The target is Cupin, from Pseudoalteromonas; the chain shown may be one domain of it.

Target sequence: MGSVQHATFKGLAITPLYKDDFEDVSLLHFKAGANMQISASGGAELLVLEGDVSEQSDVLVKHSWLRLPINSELNITAGKHGAKVWLKLGHLTDVNKQIERVQNA

Starting nanobody, numbered sequentially from its first residue: QVQLQESGGGLVQAGGSLRLSCAGSGRISSIDVEAWFRQAPGKEREFVSSIVVRLQLRVYRDSVKGRFTIARDNAANAVYLQMNSLKPEDTAVYYCAAENYDLNKEYWGQGTQVTVSS

Folding the sequences together gives this model.
């Protein structure tokens, strides 16, 4: 529901998948060589679905999984064929509130 | 209805710095992406930087990475482009742009001139 791809002027297309008060999940499509910087103030999880991205000196290939703690910065560059990644943000910001939500579900 | 107004352009020596500002006015419930573009005479308009507000995701043209920084001030409803280590090739009219996904609309400012002399 509501999964519409949005082009962001250049180099990046975003498909929102899910969002609530605790987490925000999107698919990102990067053109070849596109660089992006993400403030992971509430933590981040990234899964490479297609292509590859480089983070610092590390190359994350298809099915690589990256998990970042609160207050991290992520700086990635898509490889020569672009990349498609699954990205979750914010899920570590209020862990206690998330525990309460699960207990009341 | 949404209006964007750039400021902060001018003449600066190579190696210098400028900070461009883009203020939005009018009623809009949300802006999803804010961006800076530039256009030199006789050239195509080119992307400089953007910020996806919801994700706090910043994108930079390769030639400005490390020199330019985009930032948003939510309280002031403004976006800034801090430009350091300016080079003559950065000379252009700089445009602020914004996109609202729900309305499927793009908004553009009128531009501000940046001139970098050697």
């Amino acid at each position: 529901m509501g999964s519409v791809q949005h082009a962001t002027f250049k180099g990046l297309a975003i498909t929102p998948l899910y969002k609530d008060d605790f987490e925000d999940v999107s698919l990102l499509h990067f053109k070849a060589g596109a660089n992006m910087q993400i403030s992971a103030s509430g933590g981040a999880e990234l899964l490479v679905l297609e292509g590859d991205v480089s983070e610092q000196s590390d190359v994350l290939v298809k099915h690589s999984w990256l998990r970042l703690p609160i207050n991290s910065e992520l700086n990635i560059t898509a490889g020569k064929h672009g990349a498609k990644v699954w990205l979750k943000l914010g899920h570590l910001t209020d862990v206690n509130k998330q525990i309460e939500r699960v207990q009341n579900a | 209805q949404v209006q964007l107004q750039e400021s902060g352009g001018g003449l600066v020596q190579a190696g210098g710095s400028l900070r461009l500002s883009c203020a939005g006015s009018g009623r809009i419930s949300s802006i999803d992406v804010e961006a800076w573009f530039r256009q030199a005479p006789g050239k195509e308009r080119e992307f400089v930087s953007s910020i996806v507000v919801r994700l706090q995701l910043r994108v930079y043209r390769d030639s400005v990475k490390g020199r330019f920084t985009i930032a948003r001030d939510n309280a002031a409803n403004a976006v800034y482009l801090q430009m350091n280590s300016l080079k003559p090739e950065d000379t252009a009219v700089y445009y602020c742009a914004a996109e609202n996904y729900d309305l499927n609309k793009e908004y553009w400012g009128q531009g501000t001139q940046v001139t970098v002399s050697s």

Every structure, contact and binding outcome described here was computed by a structure prediction model, and none was measured in a laboratory.

Will the target be bound less tightly after Ser50Gly and Arg54Lys, two swaps made together in CDR2 of the starting nanobody, which serves as the first parent sequence? Yes, less tightly, according to the prediction. In the parent sequence, Ser50 has no steady contact with the target. Arg54 is much busier: it forms a salt bridge with the target's Asp24, hydrogen-bonds to Ser26, and lies against Lys19 and Asp24, even though Lys19 carries the same charge. With both swaps in place, the model finds no placement it trusts, so no new contacts can be read. Lysine keeps arginine's positive charge but has fewer groups for hydrogen bonding, which may be part of the loss. The two swaps were not separated, so neither can be blamed alone. The parent sequence stays as it was.

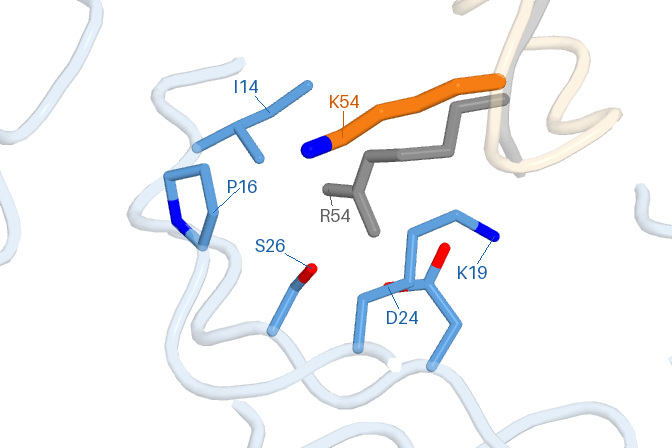
Close-up of Arg54Lys, with the old side chain in gray, the new one in orange, and the target's Ile14, Pro16, Lys19, Asp24 and Ser26 in blue. Dashes in these pictures mark polar contacts in a single prediction; the discussion ignores those that don't recur across predictions.

Suppose someone swapped in Arg54Trp, in CDR2, together with Tyr101His, in CDR3. Would that be an upgrade for binding? No, a downgrade, the model predicts. Before the step, Arg54 holds its salt bridge with the target's Asp24 and its hydrogen bond to Ser26, while Tyr101 rests on the target's His6. Afterwards the modelled position of the binder is too uncertain to show what either new residue touches. Tryptophan has no charge to offer Asp24, a likely cost of the first swap. The share due to histidine at 101 stays unknown, because the two came as a pair. The parent sequence is kept.

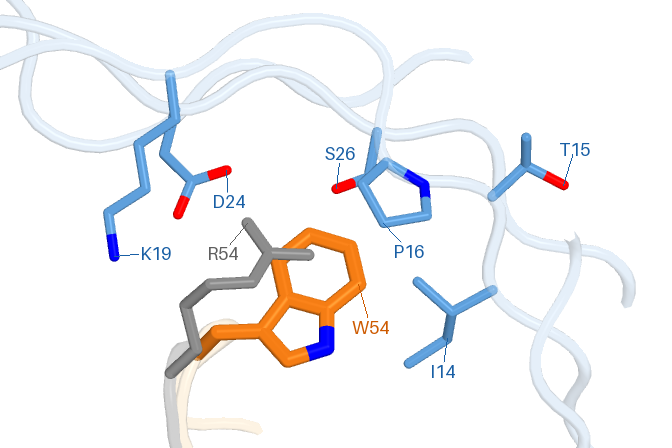
Close-up of Arg54Trp, laid onto the earlier design's pose, with the target's Ile14, Thr15, Pro16, Lys19, Asp24 and Ser26.

What happens to binding of the target when the binder carries Tyr101Trp, a single swap in CDR3? Binding probably improves. Tyr101 touches only the target's His6. Trp101 keeps that contact and adds Ile14, and two binder residues elsewhere also gain ground: Phe47, in the framework, now meets the target's Phe9, and Arg54 now meets Pro16. The larger aromatic surface of tryptophan plausibly accounts for the extra reach to Ile14. This swap is carried forward, so the parent sequence now has Trp101.

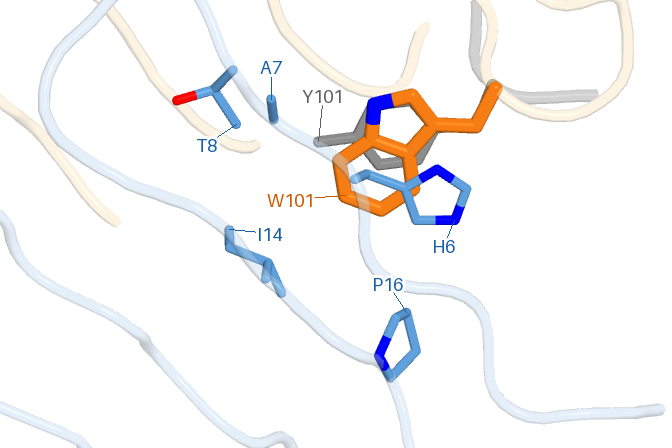
Close-up of Tyr101Trp, with the target's His6, Ala7, Thr8, Ile14 and Pro16.

Will the target be bound less tightly after Asp32Thr, in CDR1? Yes, less tightly, in the model's estimate. Yet position 32 has no steady contact with the target either before or after the swap. The one recorded change lies elsewhere, where the binder's Arg54 loses its contact with the target's Pro16. That is a thin basis for a plain drop, and the contacts do not really explain it. Asp32 stays in the parent sequence.

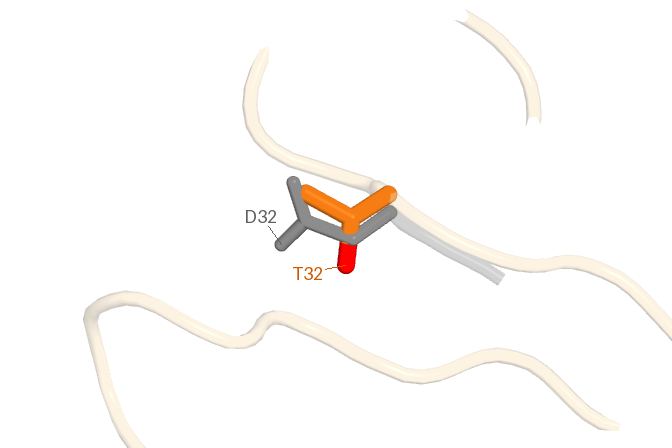
Close-up of Asp32Thr, where no target residue is close enough to be drawn.

Suppose someone swapped in Arg58Leu, in CDR2. Would that be an upgrade for binding? No, a downgrade, and a large one by prediction. Arg58 does several jobs in the parent sequence. Its backbone pairs with the backbone of the target's Gln37, and the residue also hydrogen-bonds to Ser39 and forms a salt bridge with Glu73. With leucine there, the model no longer commits to a binding position. Leucine is uncharged and cannot replace the salt bridge to Glu73, which probably matters here. Arg58 remains.

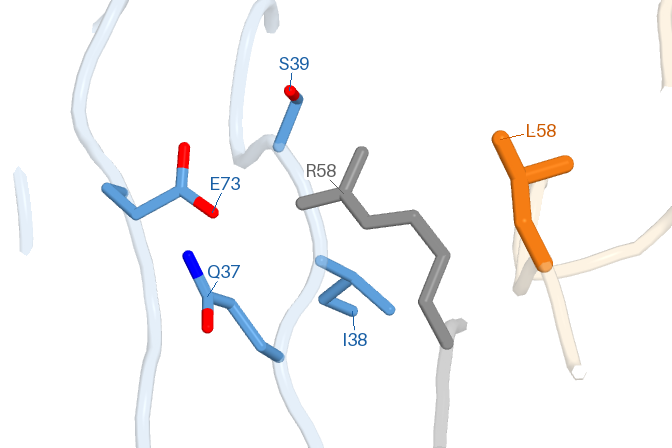
Close-up of Arg58Leu, with the target's Gln37, Ile38, Ser39 and Glu73.

What happens to binding of the target when the binder carries Ala35Gln, in CDR1? Binding probably deteriorates, and by a wide margin. Ala35 is a small residue lying against the target's Phe9. Once glutamine takes its place, the predicted complex is too uncertain for its contacts to be read. Glutamine is both larger and more polar than alanine, so a likely reason is that it suits a spot beside an aromatic ring poorly. The parent sequence keeps Ala35.

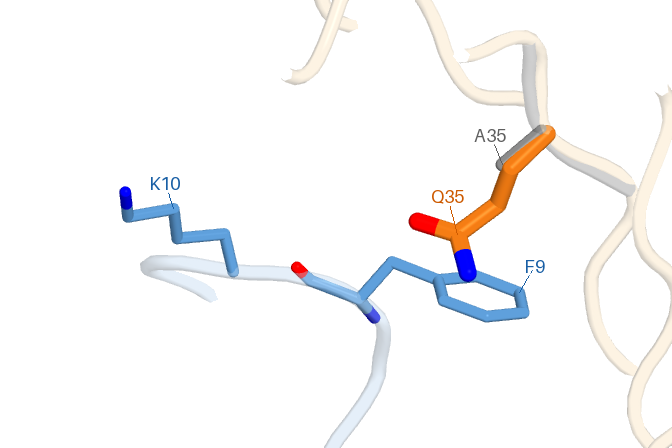
Close-up of Ala35Gln, laid onto the earlier design's pose, with the target's Phe9 and Lys10.

Will the target be bound less tightly after Glu106Gln, in CDR3? No, about equally tightly, the model suggests. Glu106 lies against the target's Phe9, and Gln106 keeps only a marginal touch on the same residue. The swap removes a negative charge while hardly altering the side chain's size, and the level result hints that the charge itself counts for little here. With no gain to carry forward, the parent sequence retains Glu106.

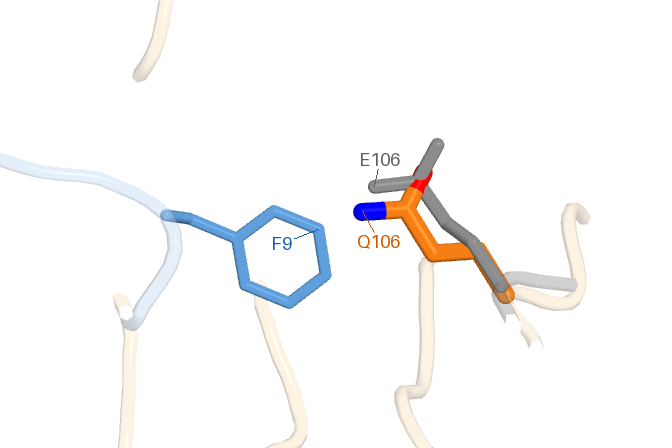
Close-up of Glu106Gln, with the target's Phe9.

Suppose someone swapped in Glu106Trp, at that same CDR3 position. Would that be an upgrade for binding? No, a downgrade, with a large predicted loss. The contact at stake is again the one between Glu106 and the target's Phe9. This time the model cannot settle on a reliable placement. Tryptophan is far bulkier than glutamate or glutamine, so crowding is a reasonable suspicion, though no contacts are available to confirm it. Glu106 stays.

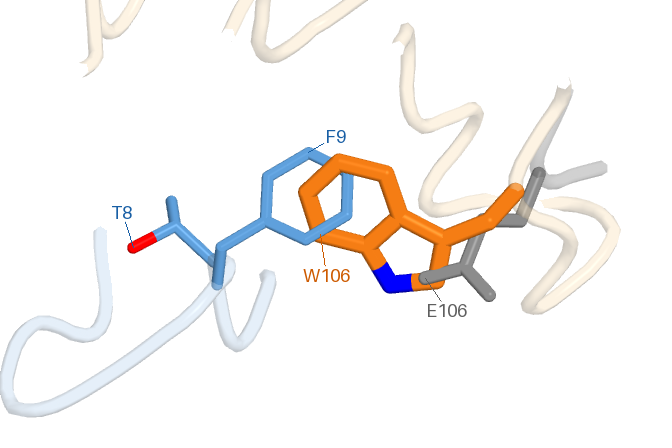
Close-up of Glu106Trp, laid onto the earlier design's pose, with the target's Thr8 and Phe9.

What happens to binding of the target when the binder carries Val33Glu, in CDR1? Binding probably improves. Val33 makes contact with the target's Phe9 alone. Glu33 keeps Phe9, adds Thr8, and its side chain forms a hydrogen bond to the backbone of Phe9. Valine's side chain has no group that can make such a bond, which likely explains the gain. There is a price elsewhere, as the binder's Arg54 loses its hydrogen bond to the target's Ser26, but the balance is still favorable. The parent sequence now carries Glu33 as well as Trp101.

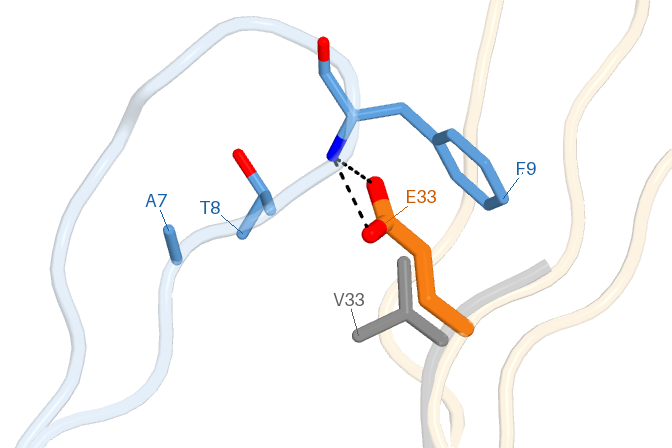
Close-up of Val33Glu, with the target's Ala7, Thr8 and Phe9.

Will the target be bound less tightly after Leu55Glu, in CDR2? Yes, much less tightly, by the model's reckoning. Leu55 lies against two greasy target residues, Ile14 and Leu89. Glu55 loses both. It picks up a hydrogen bond to the target's Ser26, but its negative charge now sits close to that of Asp24. Elsewhere, the binder's Arg58 gains contact with Gln37, while Trp101 lets go of Ile14. Putting a charge where a greasy side chain had been, near a like charge, probably costs more than the new hydrogen bond returns. Leu55 is kept.

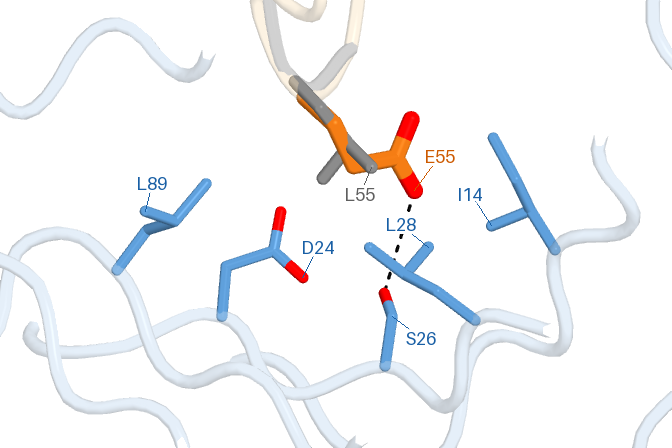
Close-up of Leu55Glu, with the target's Ile14, Asp24, Ser26, Leu28 and Leu89.

Suppose someone swapped in Ala35Arg, in CDR1, along with Arg54Tyr, in CDR2. Would that be an upgrade for binding? No, a downgrade, and the predicted loss is large. In the parent sequence, Ala35 sits against the target's Phe9, and Arg54 touches Pro16, Lys19 and Asp24 while holding its salt bridge with Asp24. The double variant gives no dependable arrangement to compare with this. Arginine is much larger than alanine, and tyrosine cannot supply the positive charge that pairs with Asp24, so either swap could plausibly do harm. Their separate shares cannot be told from this step. Both original residues stay.

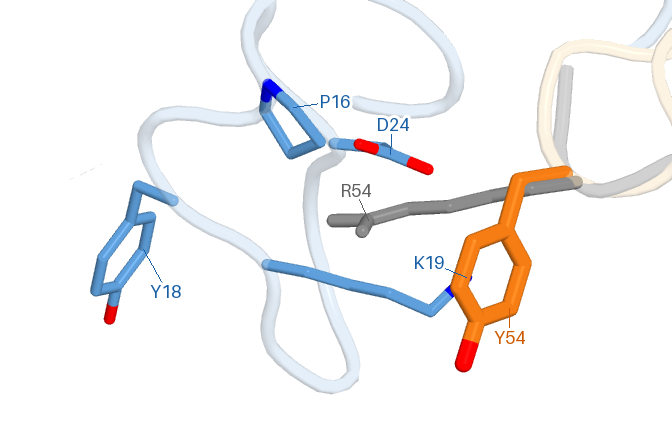
Close-up of Arg54Tyr, laid onto the earlier design's pose, with the target's Pro16, Tyr18, Lys19 and Asp24.

What happens to binding of the target when the binder carries Leu57Val, in CDR2, and Trp101Tyr, in CDR3? Binding probably deteriorates, and severely. Leu57 reaches the target's Leu12, Met36 and Ile38, whereas Val57 keeps Met36 and Ile38 but misses Leu12. Trp101 touches His6 and Ile14, and Tyr101 retains only His6. A new hydrogen bond from the backbone of the binder's Tyr60 to the target's Asn35 does not rescue the design. Both new side chains are smaller than the ones they replace, which fits the lost contacts, but the pair does not reveal which swap hurts more. The parent sequence is unchanged.

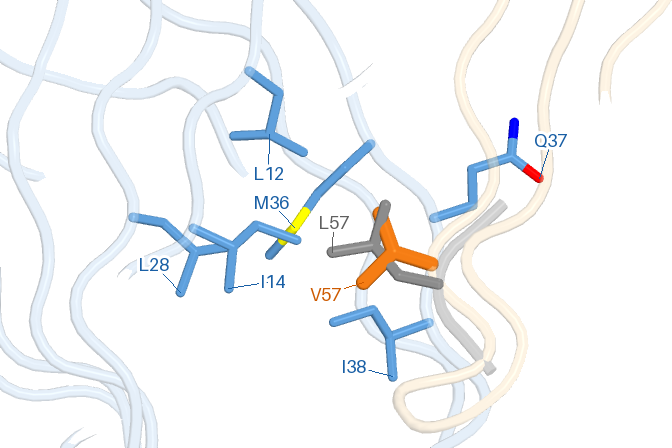
Close-up of Leu57Val, with the target's Leu12, Ile14, Leu28, Met36, Gln37 and Ile38.

Will the target be bound less tightly after Trp101Arg, in CDR3? No, about equally tightly, as far as the model can tell. Arg101 gives up the target's Ile14 but stays on His6 and adds a hydrogen bond to it. Around it, the binder's Arg58 gains Gln37 and the backbone of Tyr60 bonds to Asn35, while Arg54 loses its contact with Lys19 and Leu55 loses Leu89. These gains and losses may roughly cancel. Trp101 stays in the parent sequence.

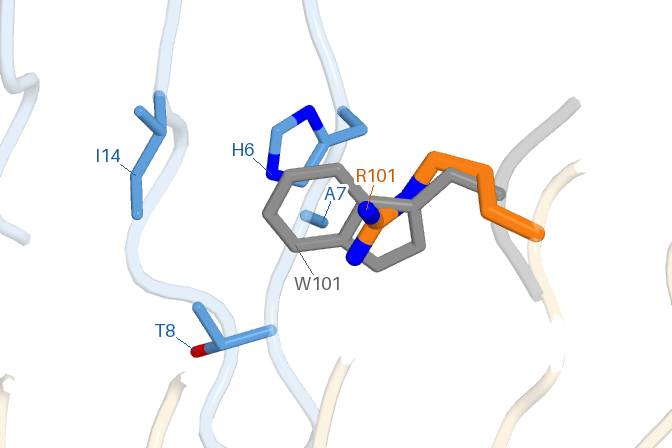
Close-up of Trp101Arg, with the target's His6, Ala7, Thr8 and Ile14.

Suppose someone swapped in Leu55Val, in CDR2. Would that be an upgrade for binding? No, a downgrade, and a surprisingly large one in the prediction for so modest a change. Leu55 touches the target's Ile14 and Leu89, but Val55 holds on to Leu89 only. Valine is just as greasy in character but shorter, so the likely problem is reach. Leu55 remains.

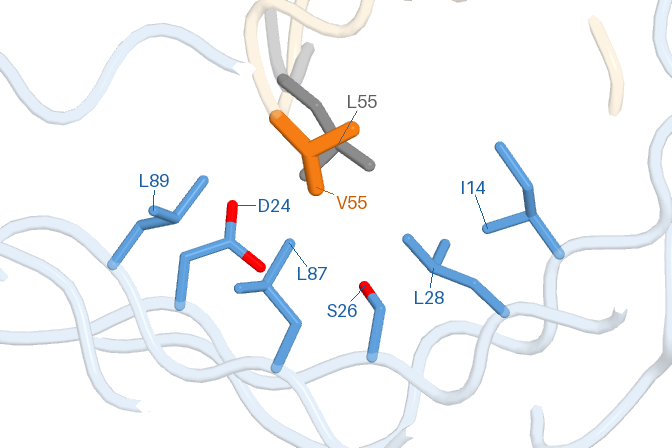
Close-up of Leu55Val, with the target's Ile14, Asp24, Ser26, Leu28, Leu87 and Leu89.

What happens to binding of the target when the binder carries Leu57Tyr, in CDR2? Binding probably deteriorates, again by a wide margin. Leu57 sits among the target's Leu12, Met36 and Ile38. With tyrosine, the model offers no position firm enough to interpret. Tyrosine is bulkier than leucine and brings a polar hydroxyl group to greasy surroundings, and either feature could be at fault. The parent sequence keeps Leu57.

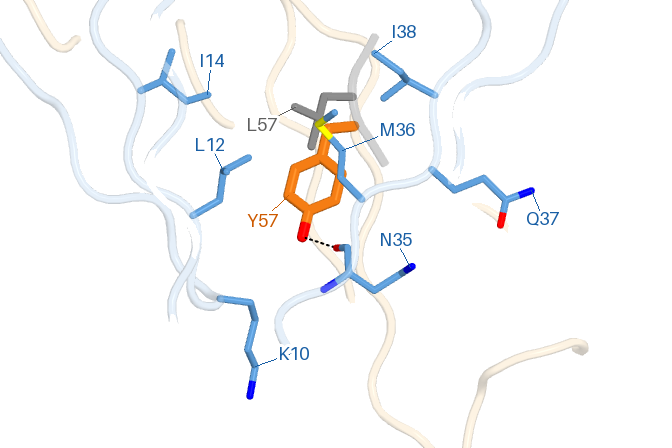
Close-up of Leu57Tyr, with the target's Lys10, Leu12, Ile14, Asn35, Met36, Gln37 and Ile38.

Will the target be bound less tightly after Glu33Leu, in CDR1, combined with Leu57Phe, in CDR2? Yes, far less tightly, the model predicts. Glu33 contributes contacts with the target's Thr8 and Phe9 and a hydrogen bond to the backbone of Phe9, while Leu57 covers Leu12, Met36 and Ile38. The variant's own contacts are unknown, since its predicted placement is unreliable. Leucine at 33 cannot make the hydrogen bond, and phenylalanine at 57 is a bulkier, aromatic replacement. Both are plausible causes, and the step does not divide the blame. Neither swap is carried forward.

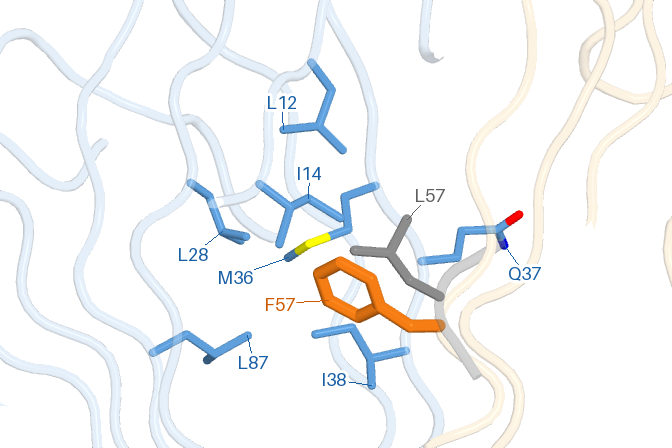
Close-up of Leu57Phe, with the target's Leu12, Ile14, Leu28, Met36, Gln37, Ile38 and Leu87.

Suppose someone swapped in Leu57Ile and Val59Ile, both in CDR2. Would that be an upgrade for binding? Yes, an upgrade, and a large one by prediction. Ile57 keeps the target's Leu12, Met36 and Ile38 and adds Leu28. Val59 touches only Lys10, whereas Ile59 reaches Thr8, Lys10 and Leu12. The backbone of the binder's Tyr60 also gains a hydrogen bond to Asn35, although Trp101 loses Ile14. Both new side chains are greasy, and isoleucine is larger than valine, which fits the wider contact at 59. How much each swap contributes is not known. The parent sequence now includes both.

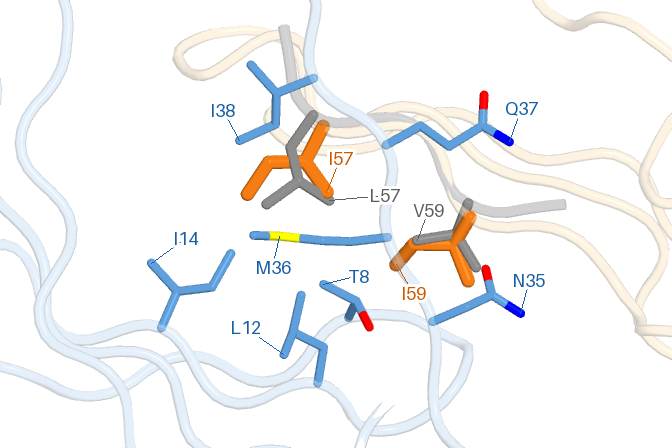
Close-up of Leu57Ile and Val59Ile, with the target's Thr8, Leu12, Ile14, Asn35, Met36, Gln37 and Ile38.

What happens to binding of the target when the binder carries Glu33Ala, in CDR1? Binding probably deteriorates, and by a lot. Ala33 still touches the target's Phe9, but the contact with Thr8 and the hydrogen bond to the backbone of Phe9 are gone. The effects spread: the binder's Ile59 loses Thr8 and Lys10, and the backbone of Tyr60 loses its bond to Asn35. Ser50 gains a contact with Phe9, which does not make up the difference. Alanine has no side-chain group able to form the missing hydrogen bond, a likely part of the cause. Glu33 stays.

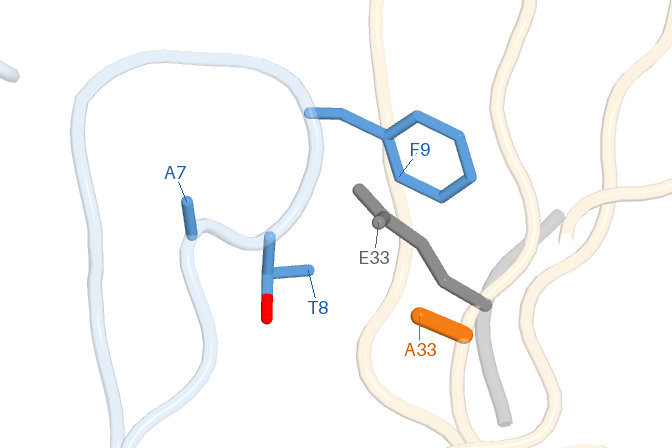
Close-up of Glu33Ala, with the target's Ala7, Thr8 and Phe9.

The best design overall is therefore the parent sequence as it now stands, carrying Val33Glu, Leu57Ile, Val59Ile and Tyr101Trp. It is predicted to bind far better than the starting nanobody, and its modelled interface is a confident one.

Final nanobody: QVQLQESGGGLVQAGGSLRLSCAGSGRISSIDEEAWFRQAPGKEREFVSSIVVRLQIRIYRDSVKGRFTIARDNAANAVYLQMNSLKPEDTAVYYCAAENWDLNKEYWGQGTQVTVSS

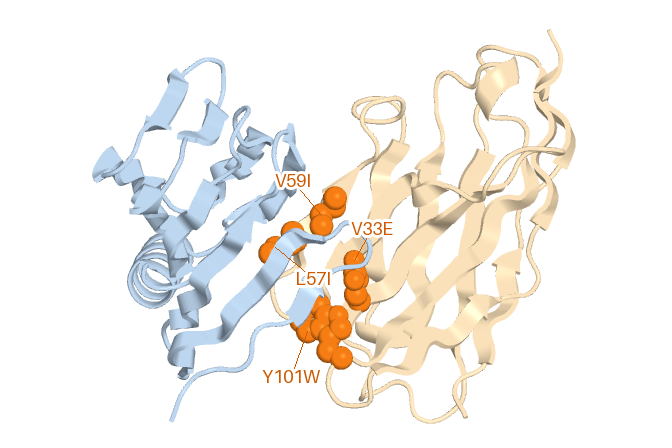
The whole final complex, with the target in pale blue, the binder in pale orange, and the side chains that differ from the start shown as orange spheres.

What, then, does this target want from a binder? The predictions favor a greasy center in CDR2, with charged and polar contacts around it. Position 55 calls for leucine, facing the target's Ile14 and Leu89; valine falls short and glutamate fares badly. Position 57 suits a greasy, non-aromatic side chain against Leu12, Leu28, Met36 and Ile38. Isoleucine does well there alongside isoleucine at 59, tyrosine does not, and the poor results for valine and phenylalanine came with other swaps.

Arginine is the best choice seen at 58, where it meets Gln37, Ser39 and Glu73, and the uncharged leucine fails. Arginine is also favored at 54, opposite Asp24, though every alternative there was tried with a second swap. Around Phe9, the predictions favor glutamate at 33, which bonds to the target's backbone, and small alanine at 35. At 106, glutamate or glutamine serves about equally well, but bulky tryptophan does not. At 101, beside His6, tryptophan outdoes tyrosine, and arginine is about level with it.

The things to avoid are bulk beside Phe9 at 35 and 106, a negative charge near Asp24, and the loss of the positive charge that answers Glu73. Asp32 is also best left alone, for reasons the contacts do not show.